The target is a plasmid stabilization system protein from Pseudomonadota, possibly one domain of it: MPQVKISPRARTDLIRLYTFLAEKDERVAIKAIDTIEAAFIPLTHLPMIGRVVEESLRELAIDFGRSGYFALYDFDQDIDTVVILAIRHQRENDYK
The binder is a nanobody, a single antibody domain that binds mostly through three loops, CDR1, CDR2 and CDR3; its starting sequence is: QVQLAESGGGLVQAGGSLRLSCAASGRTFEIFIMGWFRQAPGKERDFVAGIPWDDGTAYYADSVKGRFTITRDNYKNTLYLQMDSLKPEDTAVYYCKGFVIDEDTGALASVWGQGTLVTVSS

The predicted pose of the binder on its target:
């Protein structure tokens, strides 16, 4: 089964997203991180469910309340590995 | 795999204090967020306090602000909750929760401790 790894950039994104919500409502912040974690579980057996962005890059949409998040990831079929490269709120500018 | 173990619960009179500990152990992991939750009988588990492991800015539920203090010891991988001015409504099982990265696999995981009971008598 594919492994799902979190890149250093995605770790930083998780803290940023948590901190933004926690300043407003700590319960929502924890729930958001739980939701994002749960959204990665399907990638352990269906790594191609995210929409193709370009080449090997895919984007997973993650619903949360009235909006949600996007996770940019790469799936390397040769080593059966998904790497989460970046995470953003759907209303943020691009990852780049 | 990471395990969390809470300790420090017990029986205390209203107005008293307790200090809870949550020790994180396991092979190679990085903590990035930890927090305390509590569950009173017949109620859902509720947020108490949380802290990102990098900058240390603490967040508290309104019901405990000014009475509870969350801190961490990065050397011991241990989270603390200092509970002062305890009230009977603080009676609950207190749980530690952590978000970690397994350094061997790179996987994101969340982990709950087993809980420690705090009873505040009037």

Where does the nanobody sit? Mostly on target helices, with the edge of a strand alongside. Greasy target residues (I6, L14, I15, I30, I33, F40) lie among charged ones: R11 and R27 are positive, while E23, E26, D34 and E37 are negative. In the starting model, binder residues E30, D46 and K97 form salt bridges with the target's R11, R27 and D34. Binder residue Y59 covers Y18, A22, E23 and E26, and L108 packs against I6, E37 and F40. Residues are counted straight along each chain, not by an antibody scheme. All structures and binding effects here are computed, not measured, and may be mistaken. Each round is judged against the running best, which at first is the starting design.

What happens when the first round combines E to W at position 30 in CDR1 with F to V at 99 and T to E at 105, both in CDR3? Predicted affinity is far lower, and the running best stays as it is. E30 had a salt bridge with the target's R11, F99 packed on I30, I33 and D34, and T105 made only slight contact with Q3 and K5. The model places the variant too unsurely to read new contacts. One likely factor is that W has no charge to offer R11, though the three mutations cannot be separated.

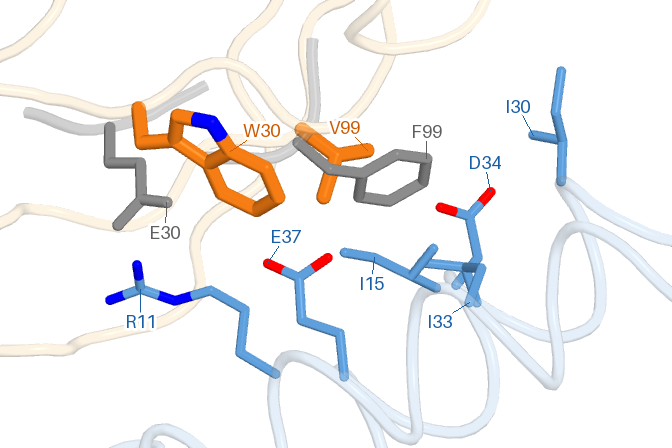
Close-up of E to W at 30 and F to V at 99, with the old side chains gray, the new ones orange and target residues, including R11, I30, I33 and D34, blue. These views use one predicted model apiece and draw its polar contacts as dashes; the description keeps to bonds found in a majority of the models.

Can I to R at position 33 in CDR1 be paired with D to L at 54 in CDR2? This scores far below the running best, which is kept. I33 rested on the target's Y18 and D54 on I15, but no dependable placement emerges for their replacements. R may be a poor swap at 33 because it brings a charge to a spot where a greasy side chain met an aromatic ring.

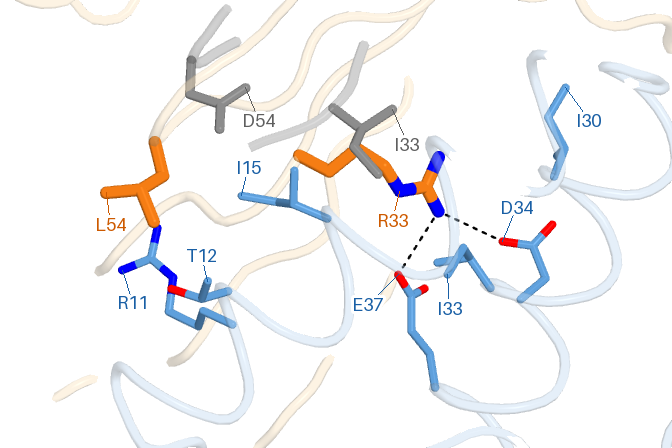
Close-up of I to R at 33 and D to L at 54, with target residues including R11, I15 and I30.

And if position 33 goes from I to S, while CDR3 takes I to F at 101 and G to N at 106? The variant is expected to be a much weaker binder, so nothing is carried forward. I33 touched the target's Y18, I101 packed on I6 and R11, and G106 shared a backbone-to-backbone hydrogen bond with I6. The new pose is too uncertain to show which of these survive. S is small and polar, so it probably replaces little of I33's greasy contact.

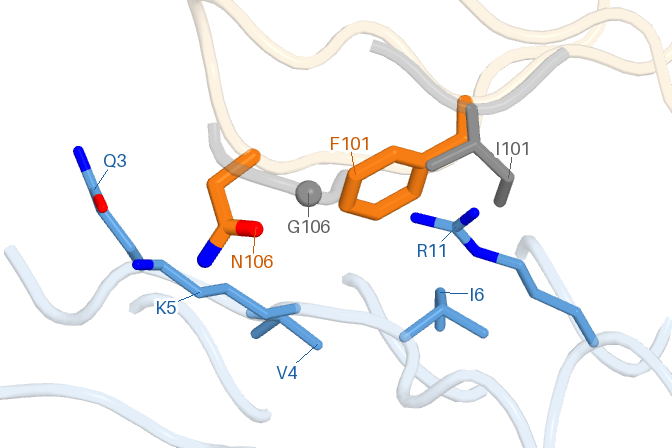
Close-up of I to F at 101 and G to N at 106, laid onto the earlier design's pose, with target residues Q3, V4, K5, I6 and R11.

How does the design respond to T to K at position 57 in CDR2, with I to V at 101 and L to F at 108 in CDR3? There is a plain predicted gain, and all three mutations enter the running best. T57 had no steady partner, whereas K57 forms a salt bridge with the target's E23. V101 keeps the contacts of I101 with I6 and R11. F108 holds on to I6, E37 and F40 and adds L14, probably because its ring is larger than L. Y59 also gains a hydrogen bond to E23. The round does not show which mutation matters most.

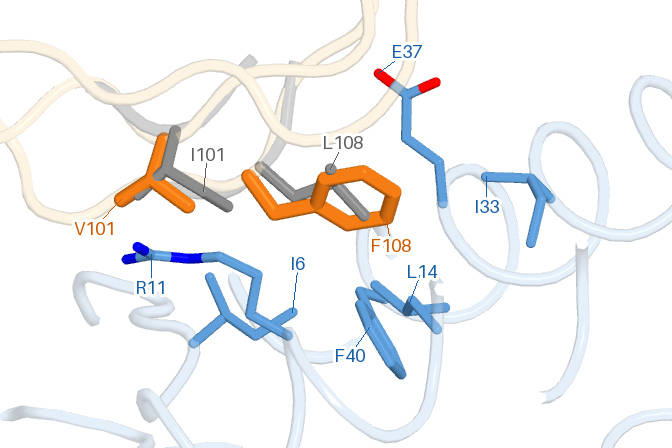
Close-up of I to V at 101 and L to F at 108, with target residues I6, R11, L14, I33, E37 and F40.

Would a greasy residue serve at position 57, K to I, together with S to M at 110 in CDR3? The modelled interaction gets much weaker, and the running best is unchanged. K57 was paired with the target's E23, and S110 hydrogen-bonded to E37 through both its backbone and its side chain. The variant has no trustworthy pose, but I has no charge to pair with E23, which may account for part of the loss.

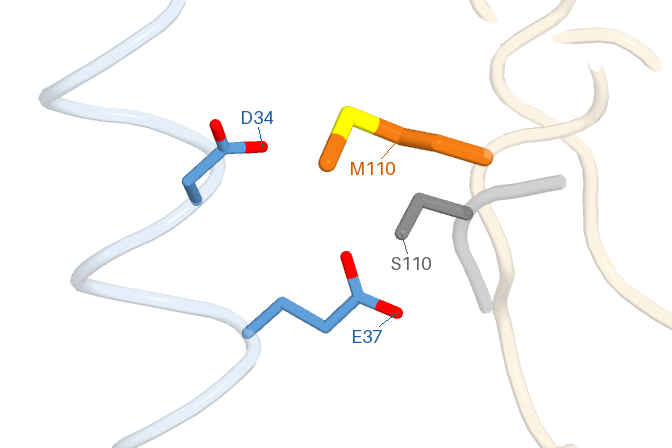
Close-up of S to M at 110, with target residues D34 and E37.

What do K to H at position 97 and F to M at 108, both in CDR3, do together? They bring a large predicted loss and are not kept. K97 formed a salt bridge with the target's D34, while F108 packed on I6, L14, E37 and F40. The model cannot settle the new arrangement. H is usually less positively charged than K, so a weaker pull on D34 is a reasonable guess, but the share due to M108 is unknown.

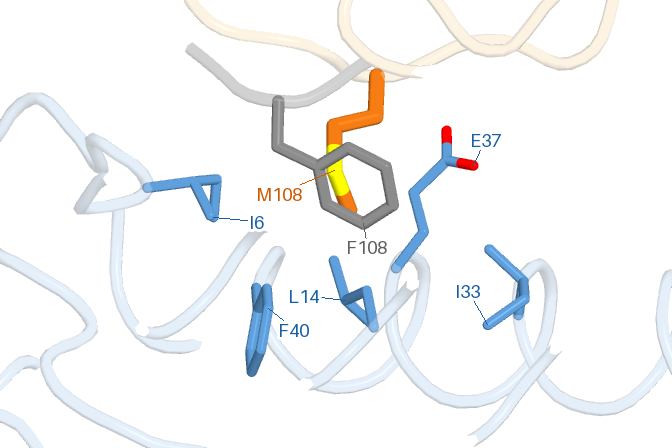
Close-up of F to M at 108, with target residues I6, L14, I33, E37 and F40.

Suppose I becomes T at position 33, F becomes A at 108 and A becomes P at 109. Does the interface hold? Predicted affinity falls far below that of the running best, which remains in place. I33 lay against the target's Y18, F108 against I6, L14, E37 and F40, and A109 only grazed E37. No reliable pose is available for the variant. A is much smaller than F, so it would be expected to leave much of that greasy surface uncovered.

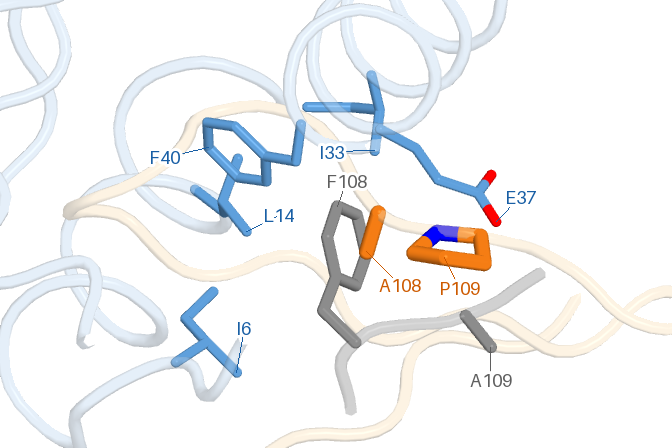
Close-up of F to A at 108 and A to P at 109, laid onto the earlier design's pose, with target residues I6, L14, I33, E37 and F40.

What about two neighbors in CDR3, G to S at position 106 and A to D at 109? The pair scores far below the running best and is dropped. S106 keeps the backbone hydrogen bond with the target's I6 and even packs on K5. D109, however, puts a negative charge near the equally negative E37, where A109 had made only slight contact. Repulsion there is a plausible cause, though the round does not isolate it.

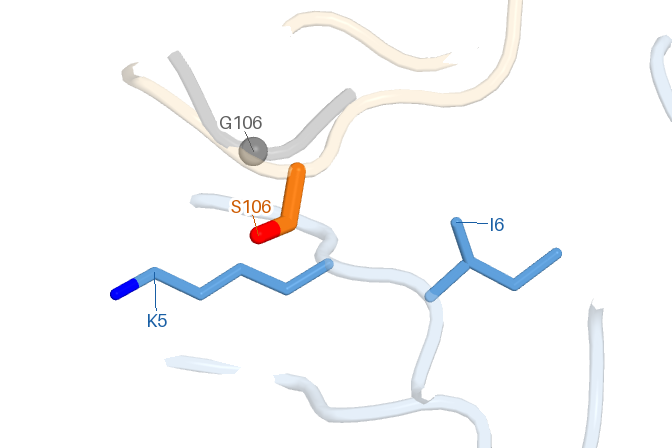
Close-up of G to S at 106, with target residues K5 and I6.

Are smaller changes tolerated: I to V at position 33, V to I at 101 and A to G at 107? This variant, too, is expected to be a far weaker binder, and the running best stands. I33 packed on the target's Y18, V101 on I6 and R11, and A107 lightly met V4. The variant's pose is not dependable. All three changes are modest and stay nonpolar, so the contacts do not explain so large a drop.

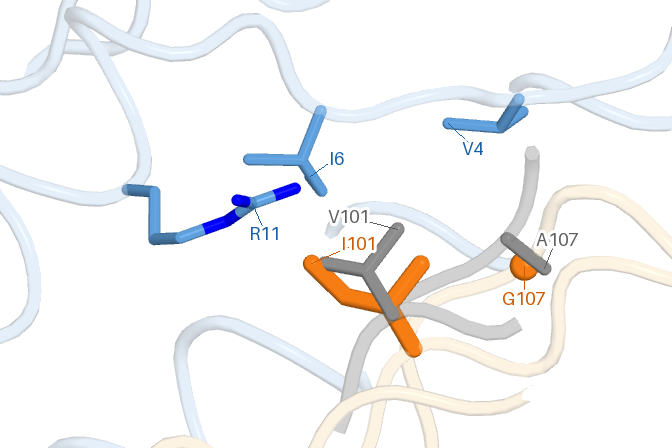
Close-up of V to I at 101 and A to G at 107, with target residues V4, I6 and R11.

How do G to N at position 50 and Y to I at 59, both in CDR2, fare alongside F to H at 108? The result is a large predicted loss, with no change to the running best. G50 only brushed the target's Y18. Y59 packed on Y18, A22, E23 and E26 and hydrogen-bonded to E23, while F108 covered I6, L14, E37 and F40. What replaces these contacts is unclear. I cannot make the side-chain hydrogen bond that Y can, which may be one reason among several.

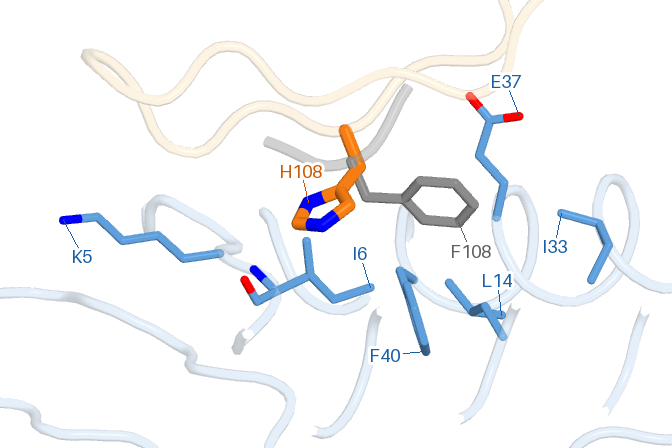
Close-up of F to H at 108, laid onto the earlier design's pose, with target residues including I6, L14 and F40.

Could Y to N at position 59 work with G to R at 106? Modelled binding is much weaker, so neither mutation is adopted. N59 still packs on the target's A22 and E26 and hydrogen-bonds to E26, but it loses Y18 and E23. K57 also loses its salt bridge with E23. R106 keeps the backbone bond with I6, adds a side-chain hydrogen bond to I6's backbone and packs on K5, while I31 gains a backbone hydrogen bond to R11. The smaller N probably covers less of the helix than Y, and the added bonds do not make up for it.

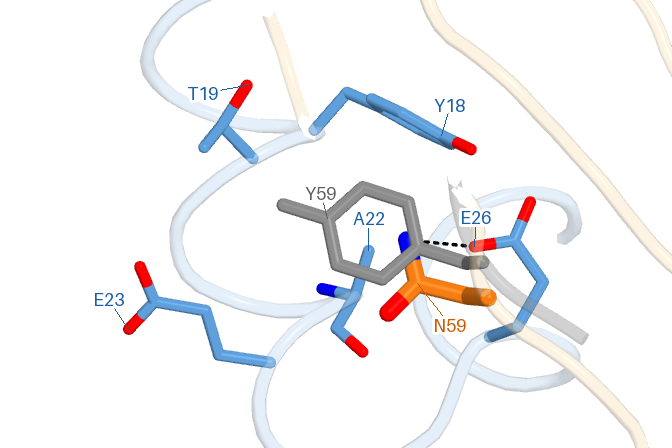
Close-up of Y to N at 59, with target residues Y18, T19, A22, E23 and E26.

What follows from F to Y at position 99 and G to P at 106, both in CDR3? A large predicted gain, and both mutations join the running best. Y99 still packs on the target's I33 and D34 and adds a hydrogen bond to D34, though it gives up I30. P106 trades the backbone bond with I6 for packing on V4, I41 and T44. Next to it, A107 gains a backbone-to-backbone hydrogen bond with V4 and packs on F40, while F108 exchanges I6 for I36. Y's hydroxyl group likely helps at D34, but the credit cannot be divided between the two mutations.

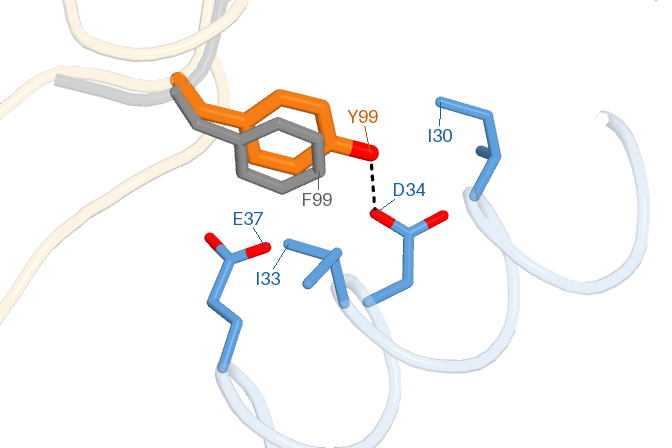
Close-up of F to Y at 99, with target residues I30, I33, D34 and E37.

Does the new arrangement accept Y to W at position 59, P to I at 106 and A to M at 107? Predicted affinity is far lower, and the three are set aside. Y59 had its broad contacts and its hydrogen bond to the target's E23, P106 packed on V4, I41 and T44, and A107 was bonded to V4 and packed on F40. None of the replacements can be placed with confidence. M is much bulkier than A and may not fit at 107, but that is only one possibility.

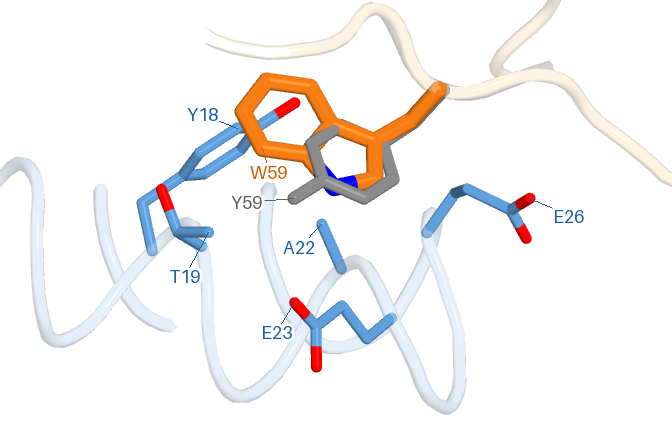
Close-up of Y to W at 59, with target residues Y18, T19, A22, E23 and E26.

What if E is shortened to D at position 30 in CDR1 while P becomes V at 52 in CDR2? The variant scores plainly above the running best and replaces it. D30 keeps the salt bridge with the target's R11 and now packs on it as well. V52 packs on I15 and Y18, which P52 had only grazed, a change that suits a greasy side chain. Elsewhere, I31 gains a backbone hydrogen bond to R11, D54 a salt bridge with R11, and F32 a contact with I33. The two mutations were not tested apart.

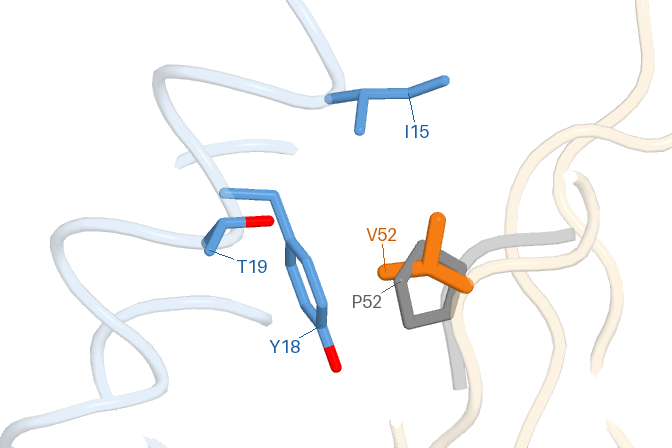
Close-up of P to V at 52, with target residues I15, Y18 and T19.

Is there room for one more carbon at each of two places, D to E at position 54, and a larger side chain at 107, A to V? The modelled interaction gets weaker, a plain loss rather than a large one, and the running best stays. E54 has no steady contact, so the salt bridge from D54 to the target's R11 is gone. V107 barely meets V4 and loses both the backbone bond and the packing on F40. V101 gains R11 and F108 gains I6, but D30, I31 and F32 each lose a contact. E has the same charge as D, so its greater length may be what upsets the pairing.

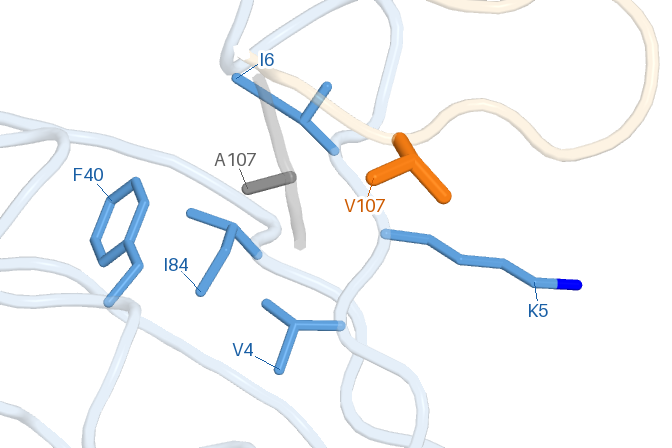
Close-up of A to V at 107, with target residues V4, K5, I6, F40 and I84.

Is W at position 59, in place of Y, any different when its partner is S to N at 110? It is expected to be a far weaker binder, and the running best is kept. W59 keeps the packing on the target's Y18, A22, E23 and E26 and adds T19, but the hydrogen bond to E23 disappears. N110 preserves both hydrogen bonds to E37. The missing bond may contribute, yet the contacts alone do not account for a loss this large.

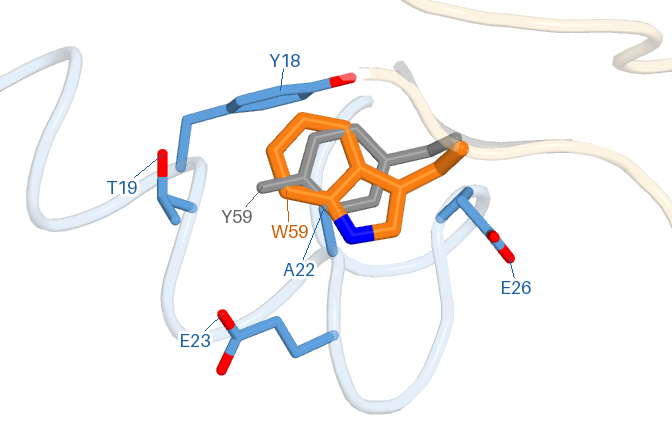
Close-up of Y to W at 59, with target residues Y18, T19, A22, E23 and E26.

Can V to L at position 52 and Y to I at 99 stand in for what is there? Together they give a large predicted loss, and neither is carried forward. L52 still packs on the target's Y18 but not on I15. I99 touches only I33, losing I30, D34 and the hydrogen bond to D34, which I's side chain cannot make. The contacts that I31 and D54 had with R11, and F32 with I33, vanish too.

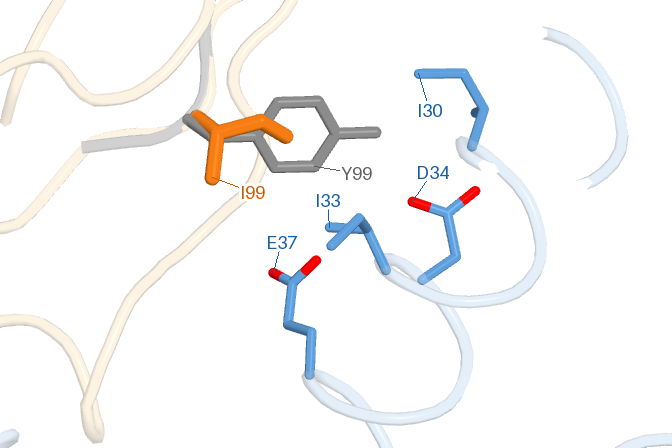
Close-up of Y to I at 99, with target residues I30, I33, D34 and E37.

What does P do at two loop positions at once, D to P at 30 and Y to P at 99? Predicted affinity drops far below the running best, which is unchanged. D30 paired with the target's R11, and Y99 packed on I30, I33 and D34 while hydrogen-bonding to D34. The variant's pose cannot be trusted. P has neither D's charge nor Y's aromatic ring and hydroxyl, so both anchors are probably weakened.

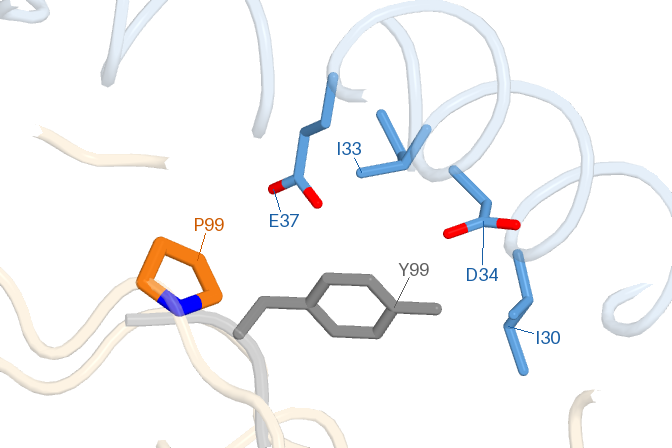
Close-up of Y to P at 99, with target residues I30, I33, D34 and E37.

How does CDR2 cope with G to F at position 50 and Y to R at 59? Predicted affinity is about level with the running best, so the design is left as it was. F50 packs on the target's E26 and I30, where G50 had only brushed Y18. R59 keeps A22 and forms a salt bridge with E23, but loses Y18 and E26. F47 gains R27, while F32, V52 and Y99 lose R11, I15 and I30 in turn. The gains and losses seem roughly to cancel, with R's positive charge suiting E23.

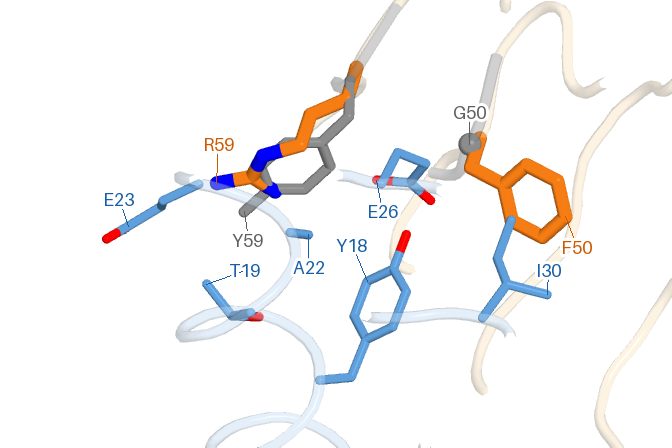
Close-up of G to F at 50 and Y to R at 59, with target residues Y18, T19, A22, E23, E26 and I30.

Which design leads overall? It is the one that carries K57, V101 and F108, then Y99 and P106, then D30 and V52, and its predicted affinity is far higher than the starting design's: QVQLAESGGGLVQAGGSLRLSCAASGRTFDIFIMGWFRQAPGKERDFVAGIVWDDGKAYYADSVKGRFTITRDNYKNTLYLQMDSLKPEDTAVYYCKGYVVDEDTPAFASVWGQGTLVTVSS

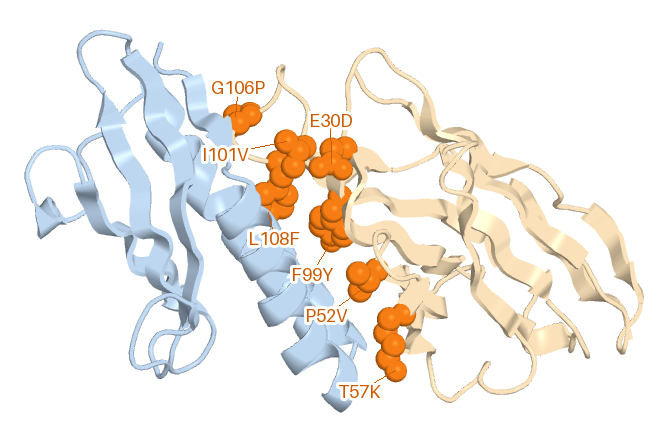
The whole final complex, with the target pale blue, the binder pale orange and the side chains that differ from the start shown as orange spheres.

What, then, does this target want from a binder? The predictions favor a negative side chain at position 30 to meet the target's R11, with D at 54 adding to that pairing, and a positive one at 97 to meet D34. At 99 they favor an aromatic residue, best as Y, which packs on I33 and bonds to D34; V, I and P all came with large losses. At 108, F suits the greasy patch around L14, I36 and F40, while M, A and H appeared only in much weaker variants.

Position 59 favors Y, though R held level when F50 came with it; N, I and W did not. V at 52 fits I15 and Y18, and I at 33 is best left alone, since R, S, T and V all sat in losing combinations. In CDR3, P at 106 beside a small A at 107 looks favorable, as does S at 110. K at 57 arrived with a gain, but its salt bridge with E23 is absent from the final model, so its value is less certain.

What is best avoided? Negative charge near E37, loss of the charged partners for R11 and D34, and bulk at 107. Most of these mutations were tried in company, so each lesson is a lead to test singly, not a settled rule.